A tyrosine projects from a helix of the META domain-containing protein of Acetobacteraceae, and the nanobody in this example gathers around it, pressing on its ring and hydrogen bonding to it. Nearby, a strand of the target presents an arginine between two methionines.

Target sequence: MRRWLLAGLVLSATGCATQASYQRHVDGFIGQDATRLYLGWGAPMRMAPLPGGGLAVSFLSNVLASPGFGWRGCETTFILDQDGIVRLASFHGNNCLL

Starting nanobody: QVQLQESGGGLVQAGGSLRLSCAVSGSISDIYVLDWYRQAPGKQRELVASLWINGIRLYADSVKGRFTITRDNAKNTVYLQMNSLKPEDTAVYYCHAFAPASPDSDLLESYWGQGTQVTVSS

Backbone model:
Amino acid sequence: MRRWLLAGLVLSATGCATQASYQRHVDGFIGQDATRLYLGWGAPMRMAPLPGGGLAVSFLSNVLASPGFGWRGCETTFILDQDGIVRLASFHGNNCLL
Amino acid sequence: QVQLQESGGGLVQAGGSLRLSCAVSGSISDIYVLDWYRQAPGKQRELVASLWINGIRLYADSVKGRFTITRDNAKNTVYLQMNSLKPEDTAVYYCHAFAPASPDSDLLESYWGQGTQVTVSS
């Protein structure tokens, strides 16, 4: 579980600045508690308890579905430890923008 | 699929205490987030307290130290103990939950109770 979350992101040249900016933004939550996530990100899309009492929490954002563009969106996942502190942040999607 | 029903609201004098209850249909242990929200007339609905499946508890700054969220799994009930009540705590209080739509889904759905009125007189 940890290893695939850390296996991370392969950035293309065109997307590097945008993806790097988004990663810096979500990494800004590392060290913060679950309150910041709930108040800042709203309704979680999914949650999964982890071994050791941690929690994975995912949020869906920047959803756009229109003719001619197809589906676009961003899923951001935070890993919380047993004390509710964010330890990792990752994302996937084709519309991960600030 | 999840049904929530609040009780325990009423009229109380400033400085008093009140305990709200929220009865949960189905198994409360399958609920990932249990919340209390409130909405005063003319104001937006706001989060008051939250209890997460891993034991994390969250409180709005305006109620920290005065309100406590707890759950009783045997009774399938979540509680909001409200102490040192102030007139500004007057609102309709709502029980809310995030839970999977089905046992096979990791996608969460939102469920709301009907609300219970709390009135704090000065």

Every structure here is computed, and every verdict on binding comes from a prediction about the interface, not a measurement. Residues are numbered sequentially along each chain, not by an antibody convention.

The tyrosine is target Y38, and the nanobody surrounds it with D35, Y37, L47, S50, W52, L58 and F98. The strand carries target M45, R46 and M47, and meets CDR3, the nanobody's third binding loop. Each candidate is made from the incumbent, the best design so far, and is compared with it.

The first candidate carries D106R, at a CDR3 aspartate that forms a salt bridge with target R46. Predicted affinity falls steeply. The model cannot place the mutant reliably, so there are no new contacts to read. The likely cause is electrostatic, since an attraction between opposite charges gives way to two arginines side by side.

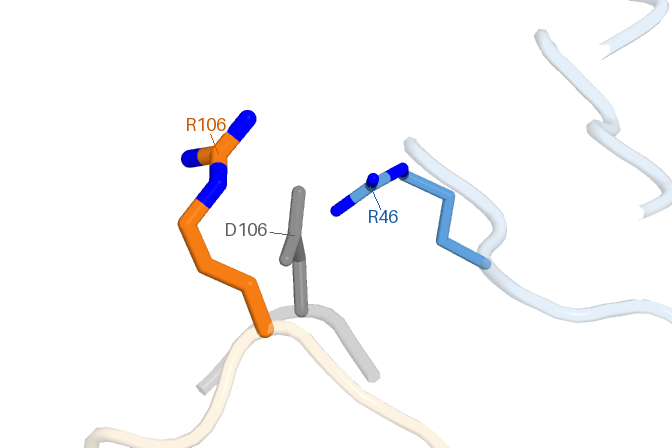
D106R laid onto the incumbent's pose, with the old side chain in gray, the new one in orange and target R46 in blue. Here and below, any dashes link polar atoms that lie close in one sampled model; a bond that most other predictions lack is treated as absent in the text.

N54Y alters a CDR2 asparagine that rests against target L55. The mutation is expected to hurt, and it leaves the binding geometry uncertain. Tyrosine often packs well against leucine, but its ring may need more room than this part of the loop has.

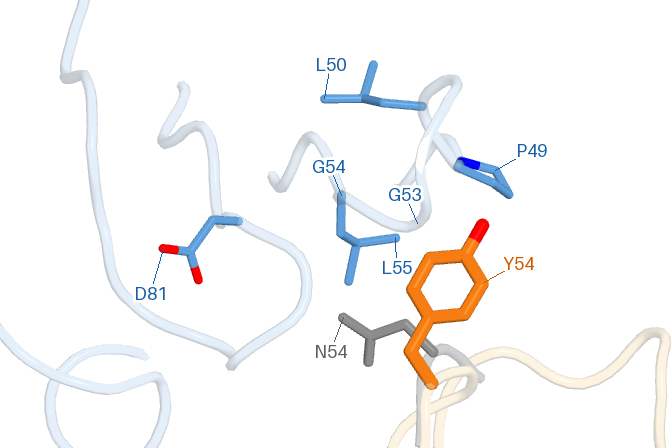
N54Y, with target residues including P49, G53, G54 and L55.

The next candidate combines Y32D, D35N and L108G. In the incumbent, Y32 lies on target M47, D35 hydrogen bonds to target Y38, and L108 covers the target from P44 to M47 while its backbone bonds to that of M45. The predicted loss of affinity is large, and no dependable pose emerges. Glycine removes a hydrophobic side chain and loosens the backbone, aspartate removes an aromatic surface, and asparagine removes a charge beside the tyrosine. Any of these could be responsible.

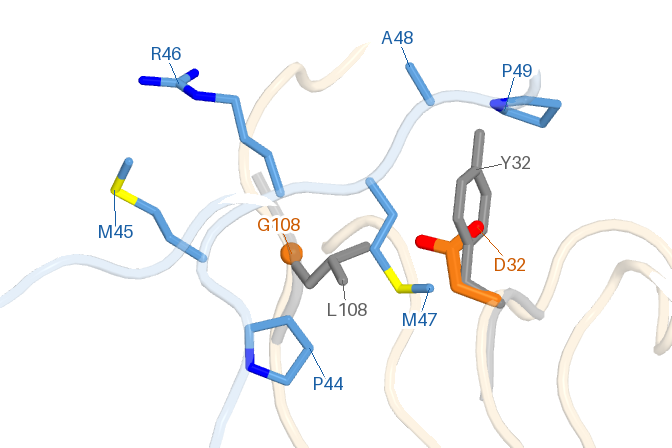
L108G and Y32D laid onto the incumbent's pose, along target residues P44 to P49.

D106P puts proline in place of the aspartate paired with target R46. This is expected to hurt badly, and the mutant has no well-defined position on the target. Proline cannot form the salt bridge, and its ring may also distort the backbone close to where CDR3 meets the target strand.

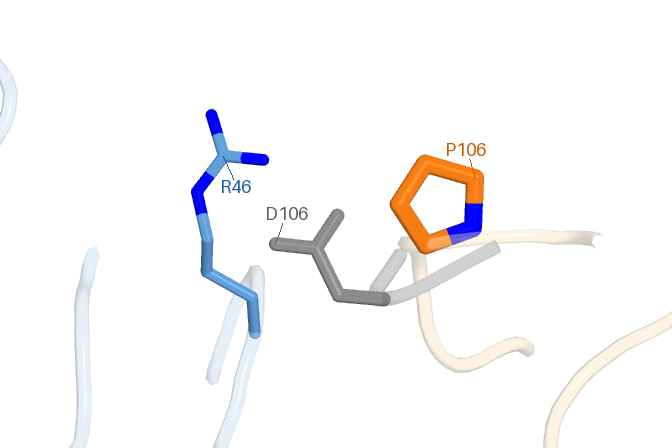
D106P laid onto the incumbent's pose, beside target R46.

In CDR2, L58R replaces a leucine that lies across A34, T35 and Y38 of the target helix. Predicted affinity drops sharply. With no trustworthy pose, the reason must be inferred from the old contacts: leucine covers an uncharged surface, where arginine would have to shed water without a compensating salt bridge to any of those residues.

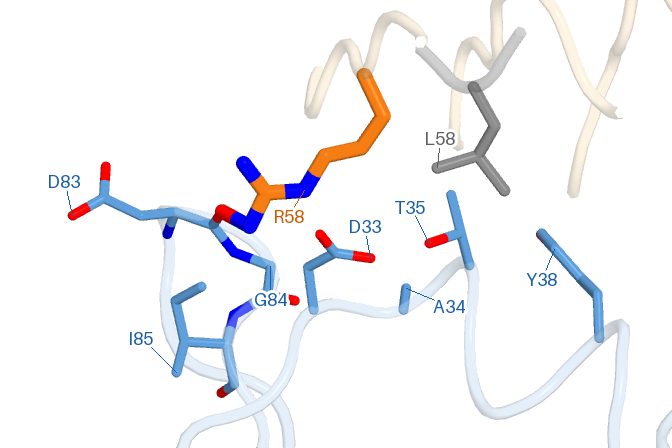
L58R, with target residues including A34, T35 and Y38.

Y32R, I56V and D106W arrive together, at residues that touch target M47, G84 and R46 respectively. Modelled binding is much weaker, and the new contacts cannot be assigned. Loss of the salt bridge is a reasonable suspect, given the single mutations at position 106, but the other two changes may contribute.

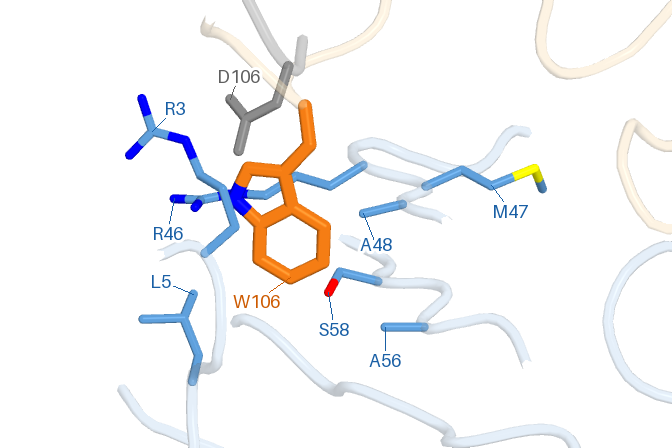
D106W, with target residues including R46, M47 and A48.

Another candidate joins Y32R to N54S and L108I. The original tyrosine contacts target M47, the asparagine target L55, and the leucine the stretch around target M45. The set is expected to hurt greatly, and it yields no convincing complex. Isoleucine branches closer to the backbone than leucine and might fit the strand differently, while arginine brings charge next to a methionine. These effects cannot be separated here.

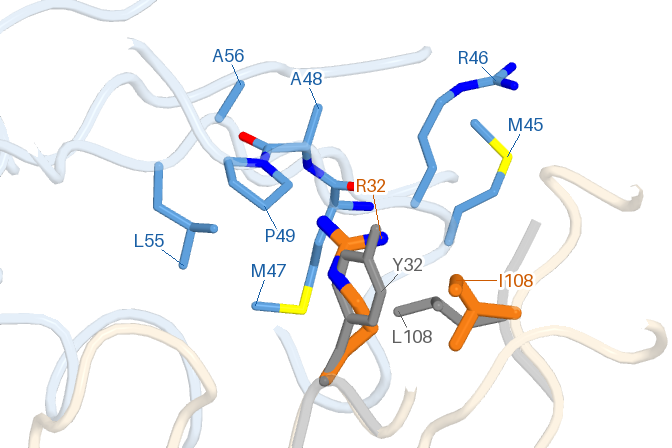
L108I and Y32R laid onto the incumbent's pose, with target residues including M45, R46, M47 and P49.

I53Q changes a CDR2 isoleucine that only grazes target L55. Predicted affinity falls a long way, and the pose becomes uncertain. So slight a contact does not explain so large an effect. Perhaps the isoleucine helps shape the loop that presents its neighbour W52 to the target.

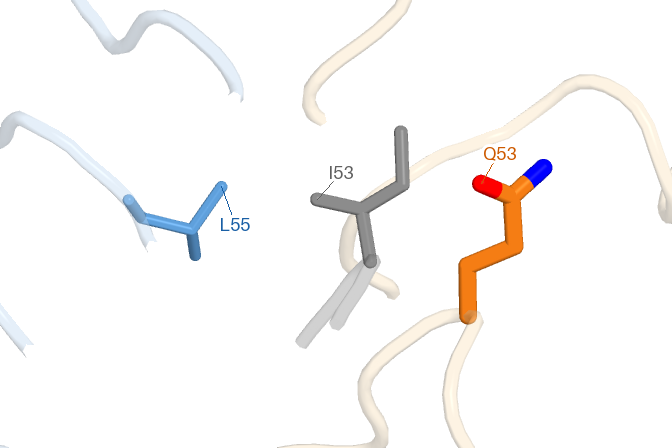
I53Q beside target L55.

With D106L, the partner of target R46 becomes a nonpolar residue of similar shape. The result is a fall in predicted affinity, though a smaller one than with arginine or proline. No reliable pose is found. Leucine neither reverses the charge nor locks the backbone, so its cost suggests that the negative charge itself matters.

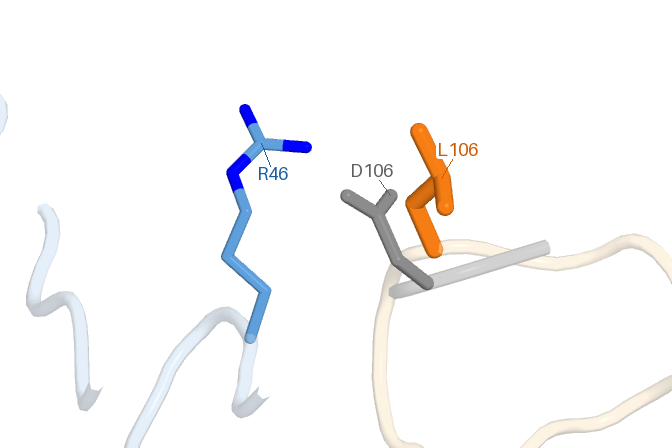
D106L laid onto the incumbent's pose, next to target R46.

F98M replaces a CDR3 phenylalanine that sits against target Y38, A43 and P44. Predicted affinity rises, and this candidate becomes the incumbent. The methionine keeps the contacts with A43 and P44 but gives up Y38, while binder D106 gains a backbone hydrogen bond to the backbone of target M47. A slimmer, more flexible side chain may let CDR3 settle closer to the strand, so the benefit could lie away from the mutated position.

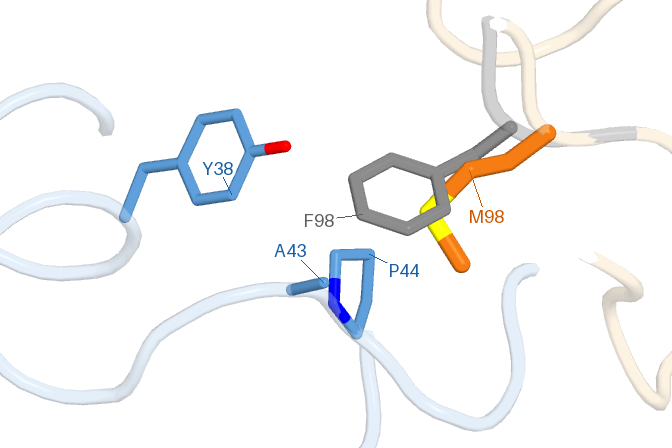
F98M among target Y38, A43 and P44.

On the background that now includes M98, S50R changes a small CDR2 residue lying against target Y38. A steep decline in predicted affinity follows, with no clear binding mode. Serine occupies a crowded spot beside the tyrosine, and there is probably no space for a long, charged side chain.

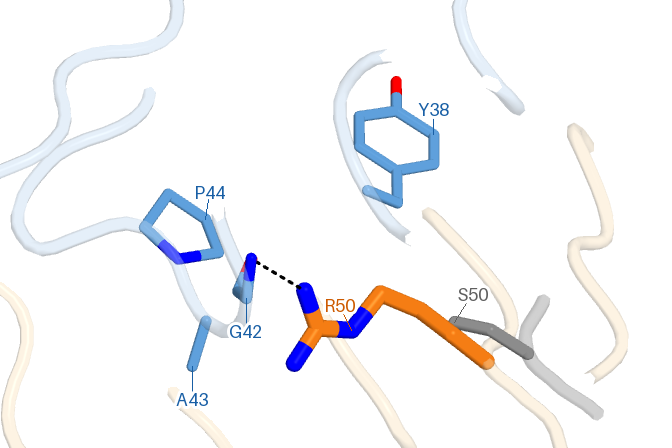
S50R, with target Y38, G42, A43 and P44.

N54S is now tried alone, at an asparagine that in this incumbent only brushes target G53 and L55. Predicted affinity is essentially unchanged, and the incumbent stays. The serine makes glancing contact with L55. Taken with N54Y, this suggests that the position accepts a small polar residue more readily than a bulky one. It also makes N54S a less likely culprit in the earlier triple mutant, although the background differs.

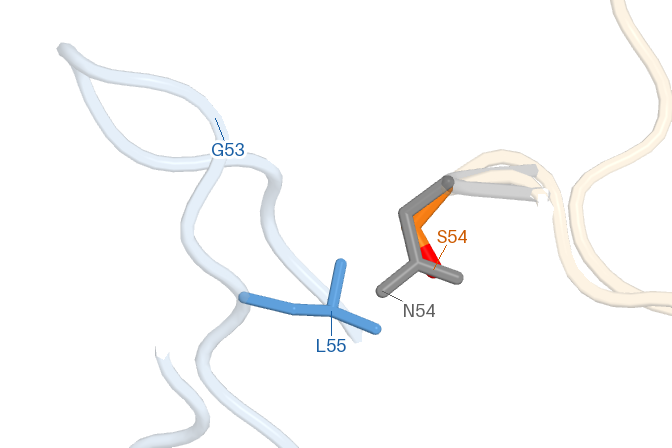
N54S near target G53 and L55.

D35I substitutes isoleucine for the CDR1 aspartate that both touches and hydrogen bonds to target Y38. It is expected to hurt severely, and the model finds no secure placement. Isoleucine offers nonpolar surface but cannot accept a hydrogen bond through its side chain, so the tyrosine plausibly loses an important polar partner.

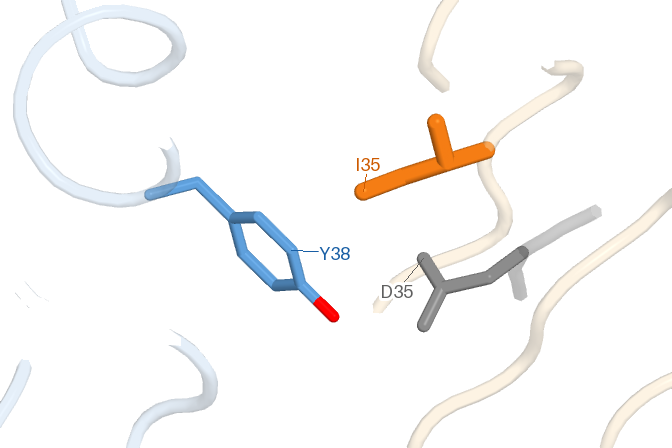
D35I beside target Y38.

The next combination is S50A, N54R and L108I. The serine adjoins target Y38, the asparagine lightly touches target G53 and L55, and the leucine runs along target P44 to M47. Computed affinity falls far below the incumbent's, leaving the contacts unresolved. L108I has now appeared in two much weaker predictions, which raises suspicion, but neither isolates it.

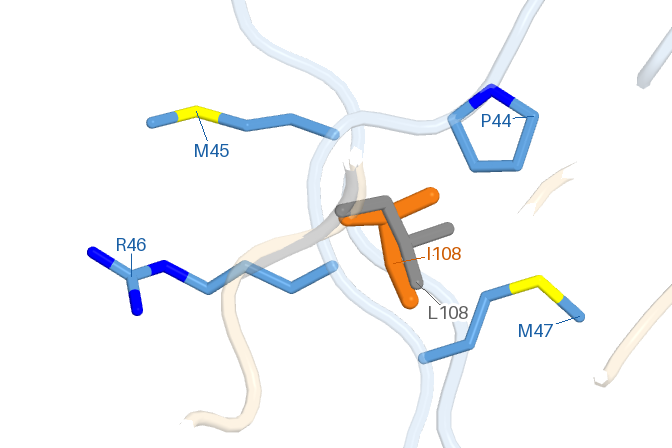
L108I, with target P44, M45, R46 and M47.

L58D places an aspartate where leucine covers target A34, T35 and Y38. Predicted affinity plunges, and no credible pose remains. Both a positive and a negative residue have now fared poorly here, which points to a need for nonpolar packing against the helix.

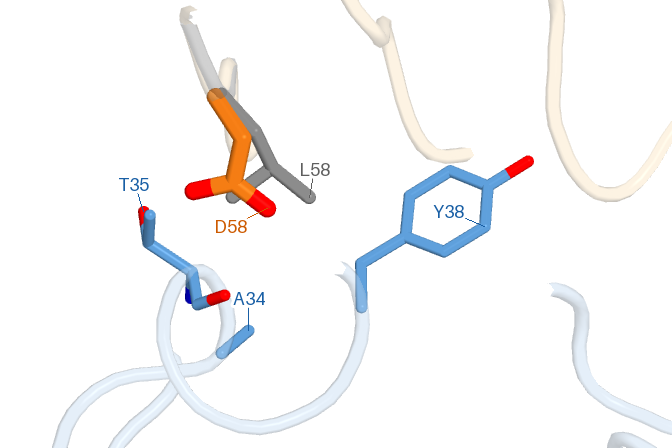
L58D laid onto the incumbent's pose, against target A34, T35 and Y38.

I56L moves the branch point of a CDR2 side chain that contacts target A34 and G84. The mutation is expected to help, and it joins F98M in the incumbent. The leucine lies against target D83 and G84. Elsewhere, binder L47 reaches target L39 and binder N54 hydrogen bonds to the backbone of target G53, while binder W52 loses target V57 and binder L108 loses target P44. The new shape seems to let the nanobody reseat itself, with the gains outweighing the losses.

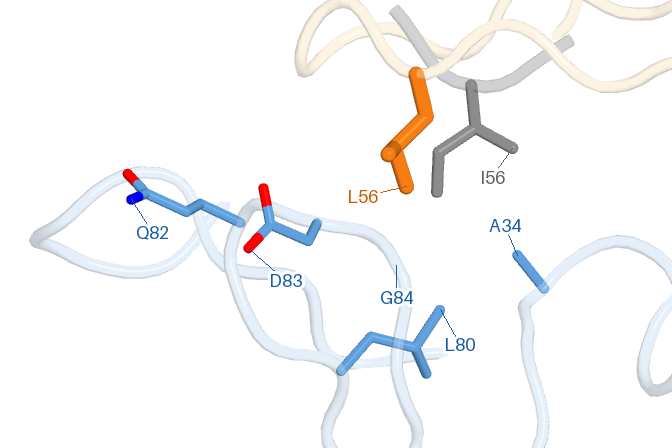
I56L among target A34, L80, Q82, D83 and G84.

D30S, Y32H and L107I are introduced together. D30 has no steady contact with the target, Y32 rests on target M47, and L107 lies against target M45 and R46. Predicted affinity rises, and all three mutations are kept. H32 still touches M47 and adds a hydrogen bond to its backbone, I107 keeps the leucine's partners, and S30 remains without a lasting contact. Binder I53 also comes to rest on target M47 and P49. Histidine, a flat ring able to hydrogen bond, offers an attractive explanation, but no one mutation can be given the credit.

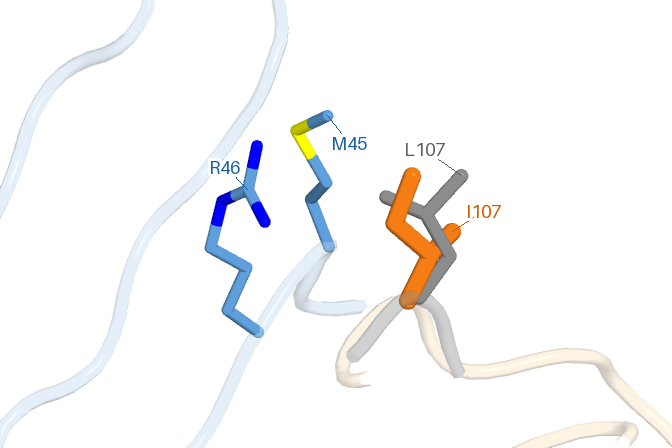
L107I beside target M45 and R46.

This candidate is the best design overall. It carries D30S, Y32H, I56L, F98M and L107I, its predicted affinity is far above that of the starting nanobody, and its interface is modelled with confidence.

Final nanobody: QVQLQESGGGLVQAGGSLRLSCAVSGSISSIHVLDWYRQAPGKQRELVASLWINGLRLYADSVKGRFTITRDNAKNTVYLQMNSLKPEDTAVYYCHAMAPASPDSDILESYWGQGTQVTVSS

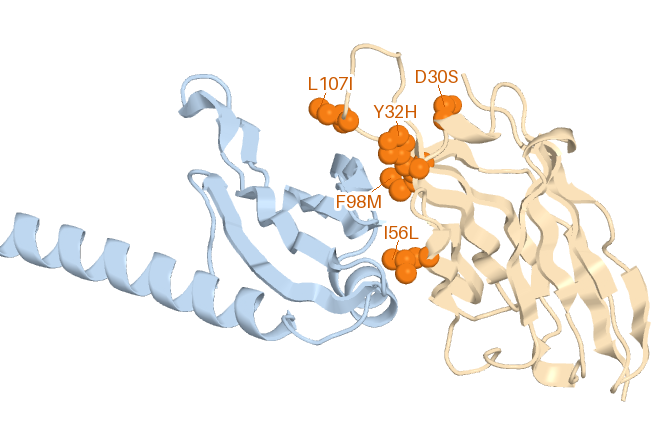
The whole final complex, with the target in pale blue, the nanobody in pale orange and the side chains that differ from the start as orange spheres.

The predictions favor a binder that holds both the helix and the strand of this target. Around target Y38, they favor a hydrogen-bonding aspartate at binder position 35, a small residue such as serine at 50 and a nonpolar leucine at 58. Binder W52 spans helix and strand in the models, although no candidate tests it. Along the strand, the clearest preference is for aspartate at 106, opposite target R46. Methionine is preferred to phenylalanine at 98, beside target A43 and P44. The best design also has aliphatic residues at 107 and 108 against target M45 and R46, and histidine at 32 against target M47, but the evidence for these comes only from combined mutations.

In the rest of CDR2, the predictions favor isoleucine at 53, a small polar residue at 54 and leucine at 56. They argue against removing the salt bridge from 106 or the hydrogen bond from 35, placing a charge at 58, crowding 50 or 54 with a large side chain, and exchanging the isoleucine at 53 for polar glutamine.